# Designing a minibinder for a Rhizobiaceae LTXXQ motif family protein

Target sequence (possibly one domain of the protein): MMRSLLSPAAQLSRTEDARRQTQKQLQIIERQITRRMTAILPQIARRQSGYRRGKAPDGRTLLERYRANLAGITAERQPEVDALSRRLARQEAAIAALRDRLSLSEAYPHTNREG

Starting binder sequence: SNAALIELNSLVRAYAEAPKGDIAASQKIAKKLRKLLKELREAIKKNGPTEEIEEMIGIVEAMLNVIKEQ

Structure prediction before any mutation:
């Protein structure tokens, strides 16, 4: 790790990049969940008991099936989402701390350099 | 496309997690659903309908109907 060898400004920039990457990883997971939901939408519409050609599916039944499948598929990815969310929280805290130090460094140049 | 479905999924989760009888939460969700519905209908005007967009509209309309009935 090169954190101790970088200025606070450089550390902030690298941490912001890492946060962006963590956010991208969370977005990728959501898109993967979405692709799976897209794939099962026709199946959800056809699974209603008593369904007939030309008859609209019961809205509550359709919604409940969609919700239940989304919950199950989301749950499969939840451990990964939780780990990334904890990482994101740490990165956001580090960014806030670095921004505070940079604000103090700009006001009192000699207070932050010696740690 | 994928952004709209991601938003729909967020709203479905929010609806499922909202306490029953929480009218304020349901109305906030309904407001977002109406905005999403408008966006989906605009997408049909620009690019023509797709099976995916029509199915998404079906889910959005079902949610709005359920919220209206509570």
């Amino acid at each position: 790790m090169m954190r101790s060898l970088l200025s606070p400004a450089a550390q902030l920039s690298r941490t912001e990049d890492a946060r962006r990457q963590t956010q991208k990883q969370l977005q990728i997971i959501e898109r993967q969940i979405t692709r799976r939901m897209t794939a099962i939408l026709p199946q959800i519409a056809r699974r209603q008991s008593g369904y007939r050609r030309g008859k609209a599916p019961d809205g509550r039944t359709l919604l409940e099936r969609y919700r239940a499948n989304l919950a199950g598929i989301t749950a499969e990815r939840q451990p990964e989402v939780d780990a990334l969310s904890r990482r994101l929280a740490r990165q956001e805290a580090a960014i806030a701390a670095l921004r505070d130090r940079l604000s103090l460094s700009e006001a009192y140049p000699h207070t932050n350099r010696e740690g | 496309s994928n952004a709209a479905l991601i938003e729909l999924n967020s709203l479905v989760r929010a609806y499922a997690e909202a306490p029953k009888g929480d009218i304020a939460a349901s109305q906030k969700i309904a407001k977002k659903l109406r905005k999403l519905l408008k966006e989906l209908r605009e997408a049909i005007k620009k690019n023509g309908p797709t099976e995916e967009i029509e199915e998404m509209i079906g889910i959005v309309e079902a949610m709005l109907n359920v919220i209206k009935e509570q």

All structures and binding outcomes here are computational predictions, and none has been measured.

## 1. N2D

What does N2D do in the binder's first helix, where N2 only grazes target T34?

Prediction: The variant is about level with the starting design and is not kept. The aspartate forms salt bridges with target R31 and R35, while binder E69 loses its bridge to target R60. These changes may offset each other.

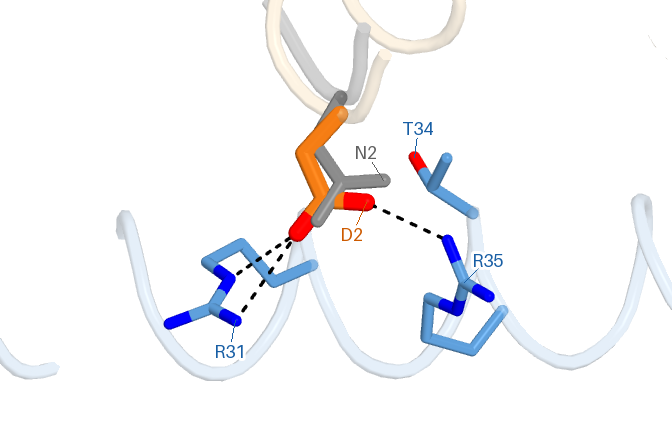
N2D beside target R31, T34 and R35, with the old side chain gray, the new one orange and target residues blue. Throughout, dashed lines are the polar contacts of just the one model drawn; the text counts only contacts that most of the models share.

## 2. E55P

Binder E55, in the third helix, rests against target L41. How does E55P compare?

Prediction: The substitution is predicted to be harmless but no help, so the starting design stays. Proline touches target L41 and A45. Its nonpolar ring may suit them, but proline also tends to strain a helix.

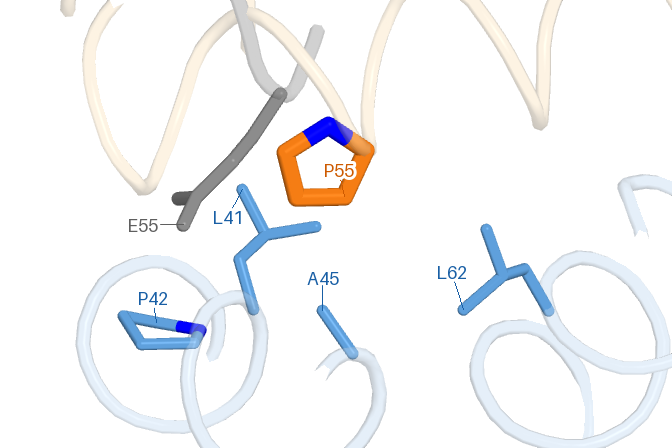
E55P with target L41, P42, A45 and L62.

## 3. E55L

What happens when E55L replaces that same glutamate next to target L41?

Prediction: This variant is superior by the score and becomes the best design so far. Leucine lies against target L41 and A45, as proline did. It probably does better because it offers them a larger hydrophobic surface and sits comfortably in a helix.

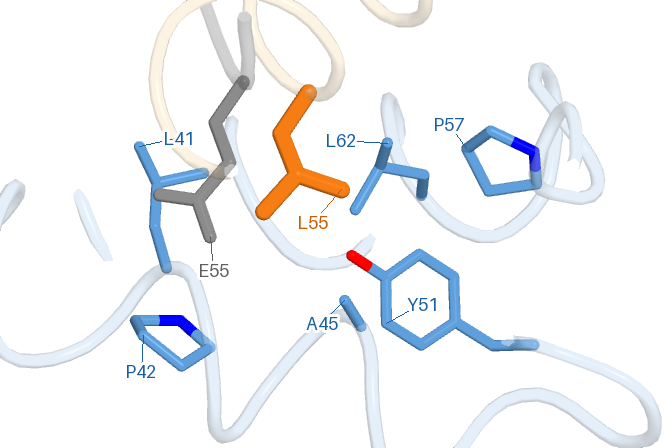
E55L among target L41, P42, A45, Y51, P57 and L62.

## 4. L55K

Binder L55 now touches target L41 and A45. What is the effect of L55K?

Prediction: The substitution is predicted to be harmful, and leucine stays. Lysine reaches the same two residues, so the contacts alone do not explain the loss. A flexible, charged side chain is probably a poorer match for this nonpolar patch.

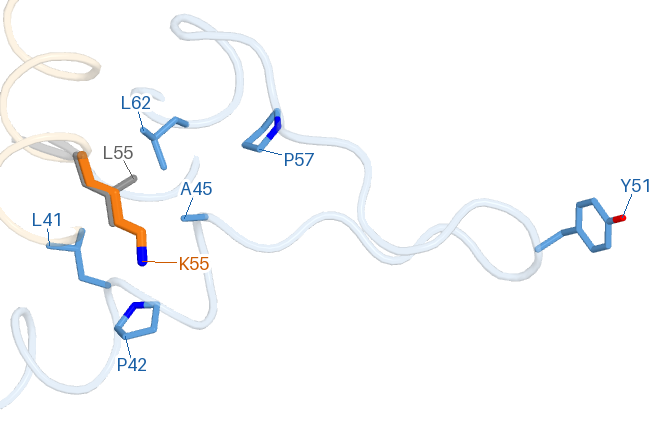
L55K among target L41, P42, A45, Y51, P57 and L62.

## 5. N2D

With L55 in place, binder N2 brushes target R31 and T34. How does N2D fare in this setting?

Prediction: Again there is no clear difference, and N2 remains. This time the aspartate only skims target T34, suggesting that its earlier salt bridges are not dependable.

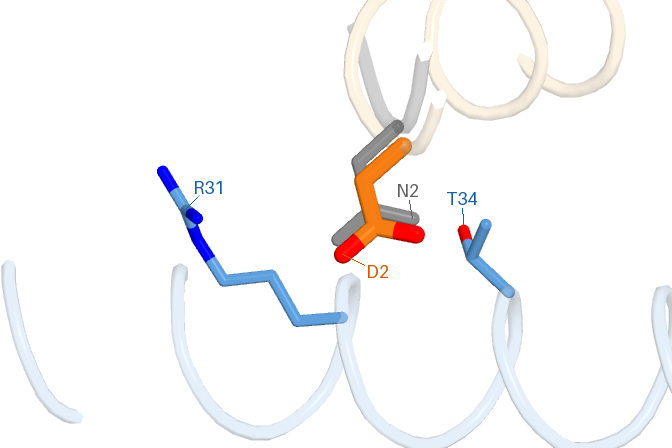
N2D near target R31 and T34.

## 6. G58I

Binder G58, in the third helix, has no consistent contact with the target. What does G58I change?

Prediction: The substitution is predicted to be helpful and is carried forward along with L55. Isoleucine meets target P57 and L62. Binder L55 gains those two partners as well, and binder I59 reaches target L63. The added side chain probably fills a gap and knits these contacts into one hydrophobic cluster.

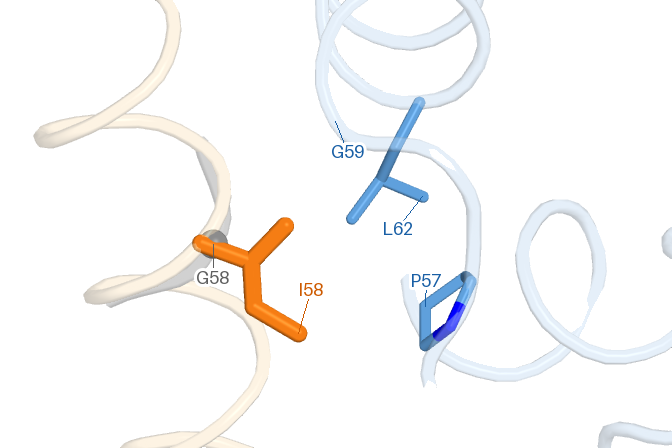
G58I with target P57, G59 and L62.

## 7. I58F

How does I58F perform, given that binder I58 sits against target P57 and L62?

Prediction: By the score it is inferior to the best design so far, so isoleucine stays. Phenylalanine keeps both partners and adds target A56, but binder L55 loses target P57 and binder I59 loses target L63. The bulkier ring may crowd its neighbours out of position.

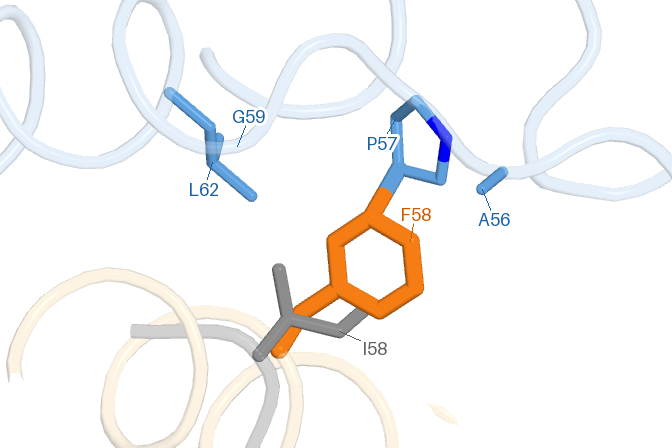
I58F with target A56, P57, G59 and L62.

## 8. L55E

Binder L55 now contacts target L41, A45, Y51, P57 and L62. What follows from L55E, which restores the original residue?

Prediction: The reversal is predicted to be harmful and is dropped. Glutamate keeps target L41 and A45, adds P42 and forms a salt bridge with R46, but gives up Y51, P57 and L62. The charge pair apparently cannot replace leucine's broad nonpolar contact.

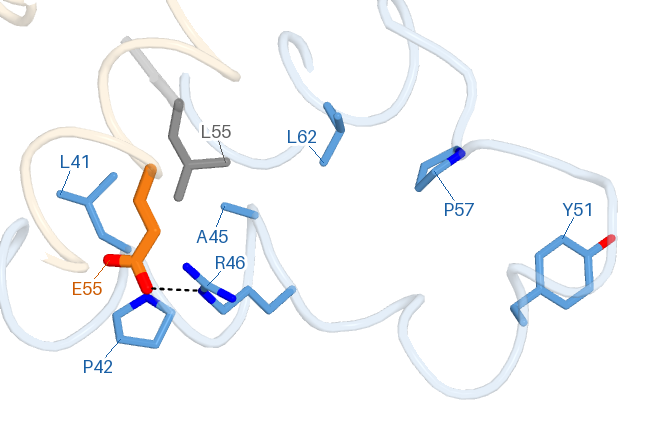
L55E among target L41, P42, A45, R46, Y51, P57 and L62.

## 9. A16G

In the first helix, binder A16 leans on target R67. What does A16G do there?

Prediction: The change is essentially neutral, and alanine is retained. Glycine hardly reaches target R67, which suggests that the methyl group's contact contributes little.

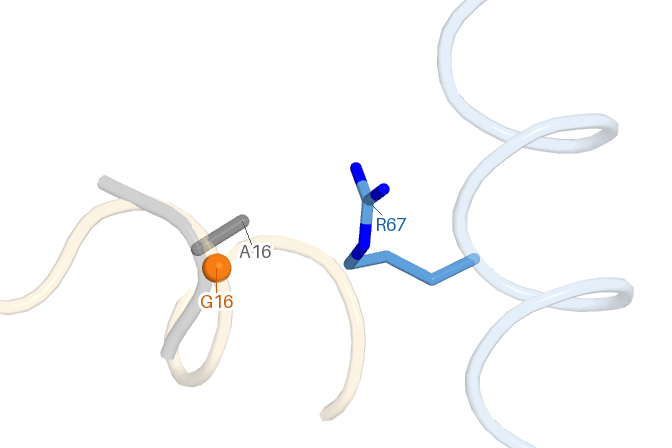
A16G beside target R67.

## 10. E51Y

Binder E51, in the third helix, hydrogen-bonds to Y51 in a target loop. How does the binder respond to E51Y?

Prediction: The variant is inferior by the score, so glutamate stays. The new tyrosine touches target P42 instead, and binder L55 and I59 lose target Y51 and L63, respectively. The glutamate's hydrogen bond may help seat this helix.

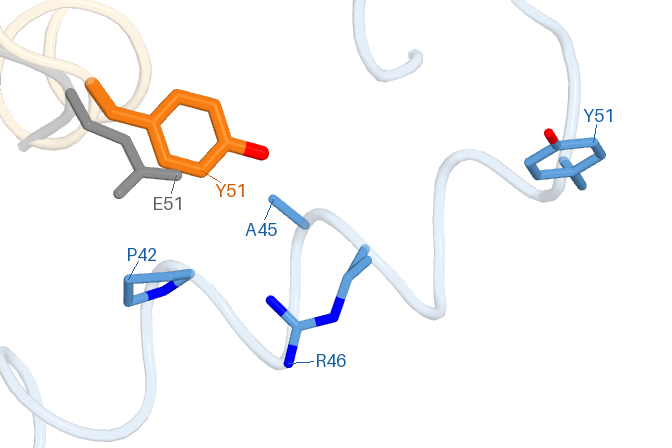
Binder substitution E51Y with target P42, A45, R46 and Y51.

## 11. N9A

What comes of N9A in the first helix, where binder N9 hydrogen-bonds to target Y66 and touches L70?

Prediction: This substitution is predicted to be harmful and is not kept. Alanine retains target L70 but loses Y66 altogether. The likely cost is the missing amide, which supplies both a hydrogen bond and surface against the tyrosine.

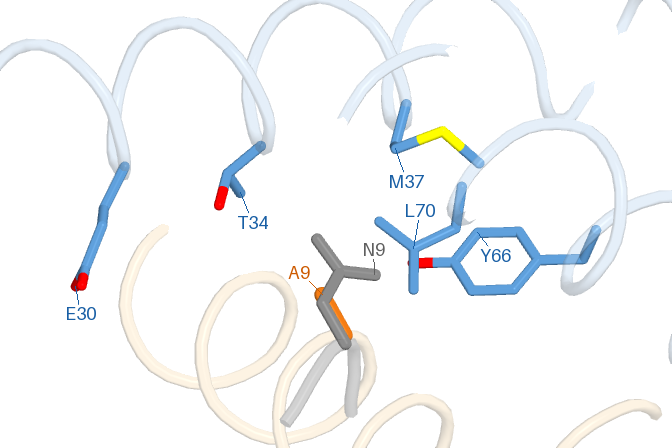
N9A among target E30, T34, M37, Y66 and L70.

## 12. A62L

Binder A62, in the third helix, faces target G59 and L63. What is the result of A62L?

Prediction: The variant is far inferior by the score, and alanine stays. Leucine touches the same two residues, but binder E51 loses its hydrogen bond and binder L55 loses target Y51 and P57. Target G59 has no side chain, which allows a close approach, so extra bulk here probably wedges the helices apart.

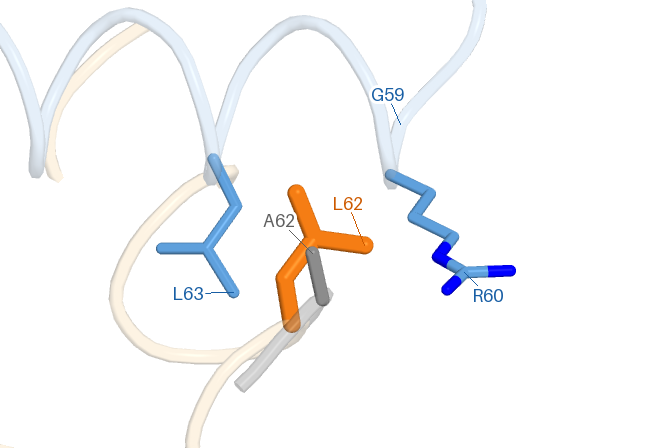
A62L opposite target G59, R60 and L63.

## 13. L5N

Binder L5, in the first helix, lies against target T34 and T38. How does L5N compare?

Prediction: The two designs are about even, so L5 is retained. Asparagine keeps contact with target T34 and hydrogen-bonds to T38. Threonine has both a methyl and a hydroxyl, which may explain why either kind of partner serves.

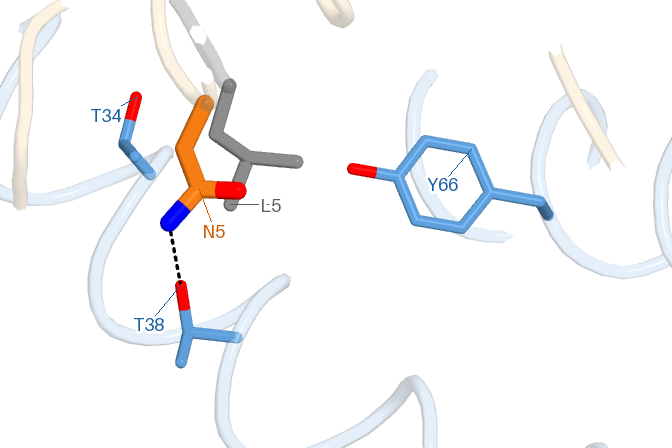
L5N with target T34, T38 and Y66.

## 14. L8I

What about L8I, at a first-helix position that makes only glancing contact with target Y66?

Prediction: It is predicted to be harmless, with no gain, and is not adopted. Isoleucine is just as marginal to target Y66, and the contacts gained and lost elsewhere seem to balance.

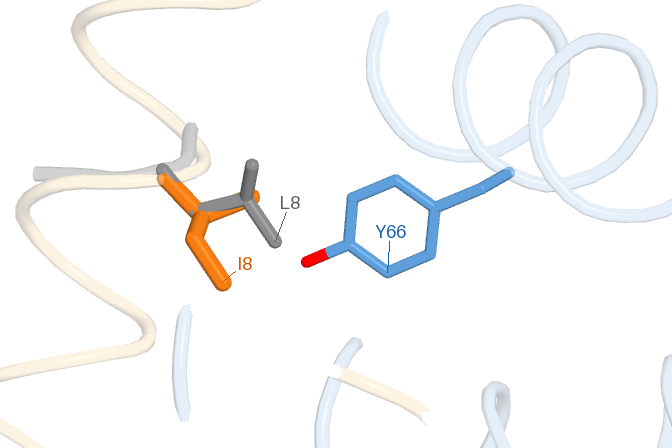
L8I near target Y66.

## 15. L5M

What does L5M do to the binder leucine that touches target T34 and T38?

Prediction: The outcome is practically unchanged, and leucine stays. Methionine holds both threonines and extends to target Y66. The extra reach brings no clear benefit, consistent with a tolerant position.

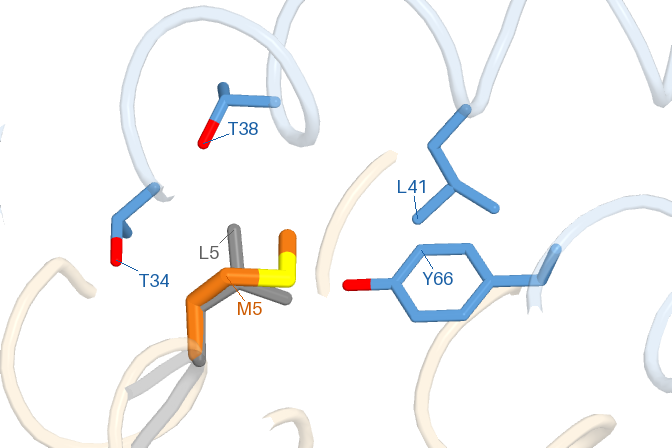
L5M with target T34, T38, L41 and Y66.

## 16. I59V

Binder I59, in the third helix, nestles against target L62, L63 and Y66. How does I59V fare?

Prediction: It is inferior by the score, so isoleucine remains. Valine keeps only target L62, probably because it is one carbon too short to span the patch. A new salt bridge between binder E51 and target R46 does not make up the difference.

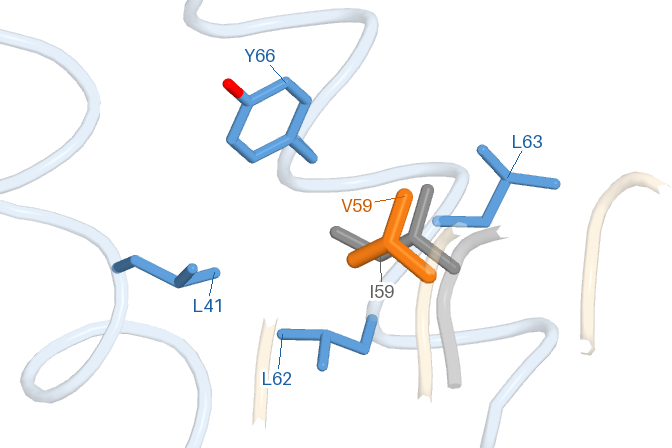
I59V with target L41, L62, L63 and Y66.

## What does this target want from a binder?

The best design overall is E55L+G58I. It is far superior to the starting design by the score, and its interface is predicted with confidence.

Final binder sequence: SNAALIELNSLVRAYAEAPKGDIAASQKIAKKLRKLLKELREAIKKNGPTEEIELMIIIVEAMLNVIKEQ

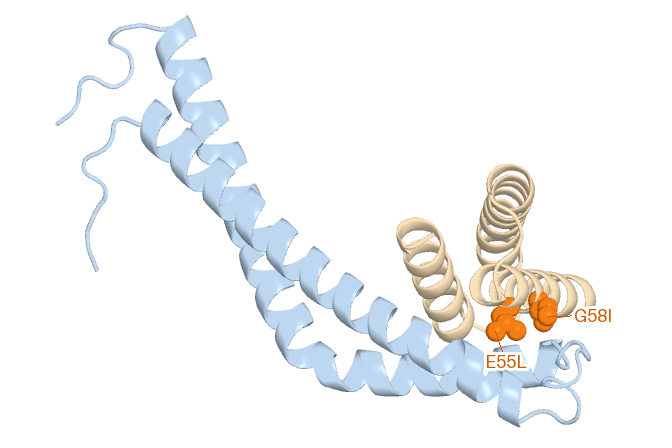
The final complex, with the target pale blue, the binder pale orange and the side chains that differ from the start as orange spheres.

The predictions favor a well-fitted aliphatic cluster on the binder's third helix. L55, I58 and I59 together cover target L41, A45, Y51, P57, L62, L63 and Y66. Beside them, binder position 62 needs to stay small, like alanine, opposite target G59.

They also favor keeping the hydrogen bonds from binder N9 to target Y66 and from binder E51 to target Y51. Binder R13 and E69 form salt bridges with target E30 and R60, and I6, V12, M63 and V66 add nonpolar contact, though none of these six was varied. Binder positions 2, 5, 8 and 16 tolerate the substitutions tried.

The changes to avoid in the binder, by these predictions, are charge at 55, an aromatic ring at 51 or 58, shorter side chains at 9 or 59 and, above all, bulk at 62.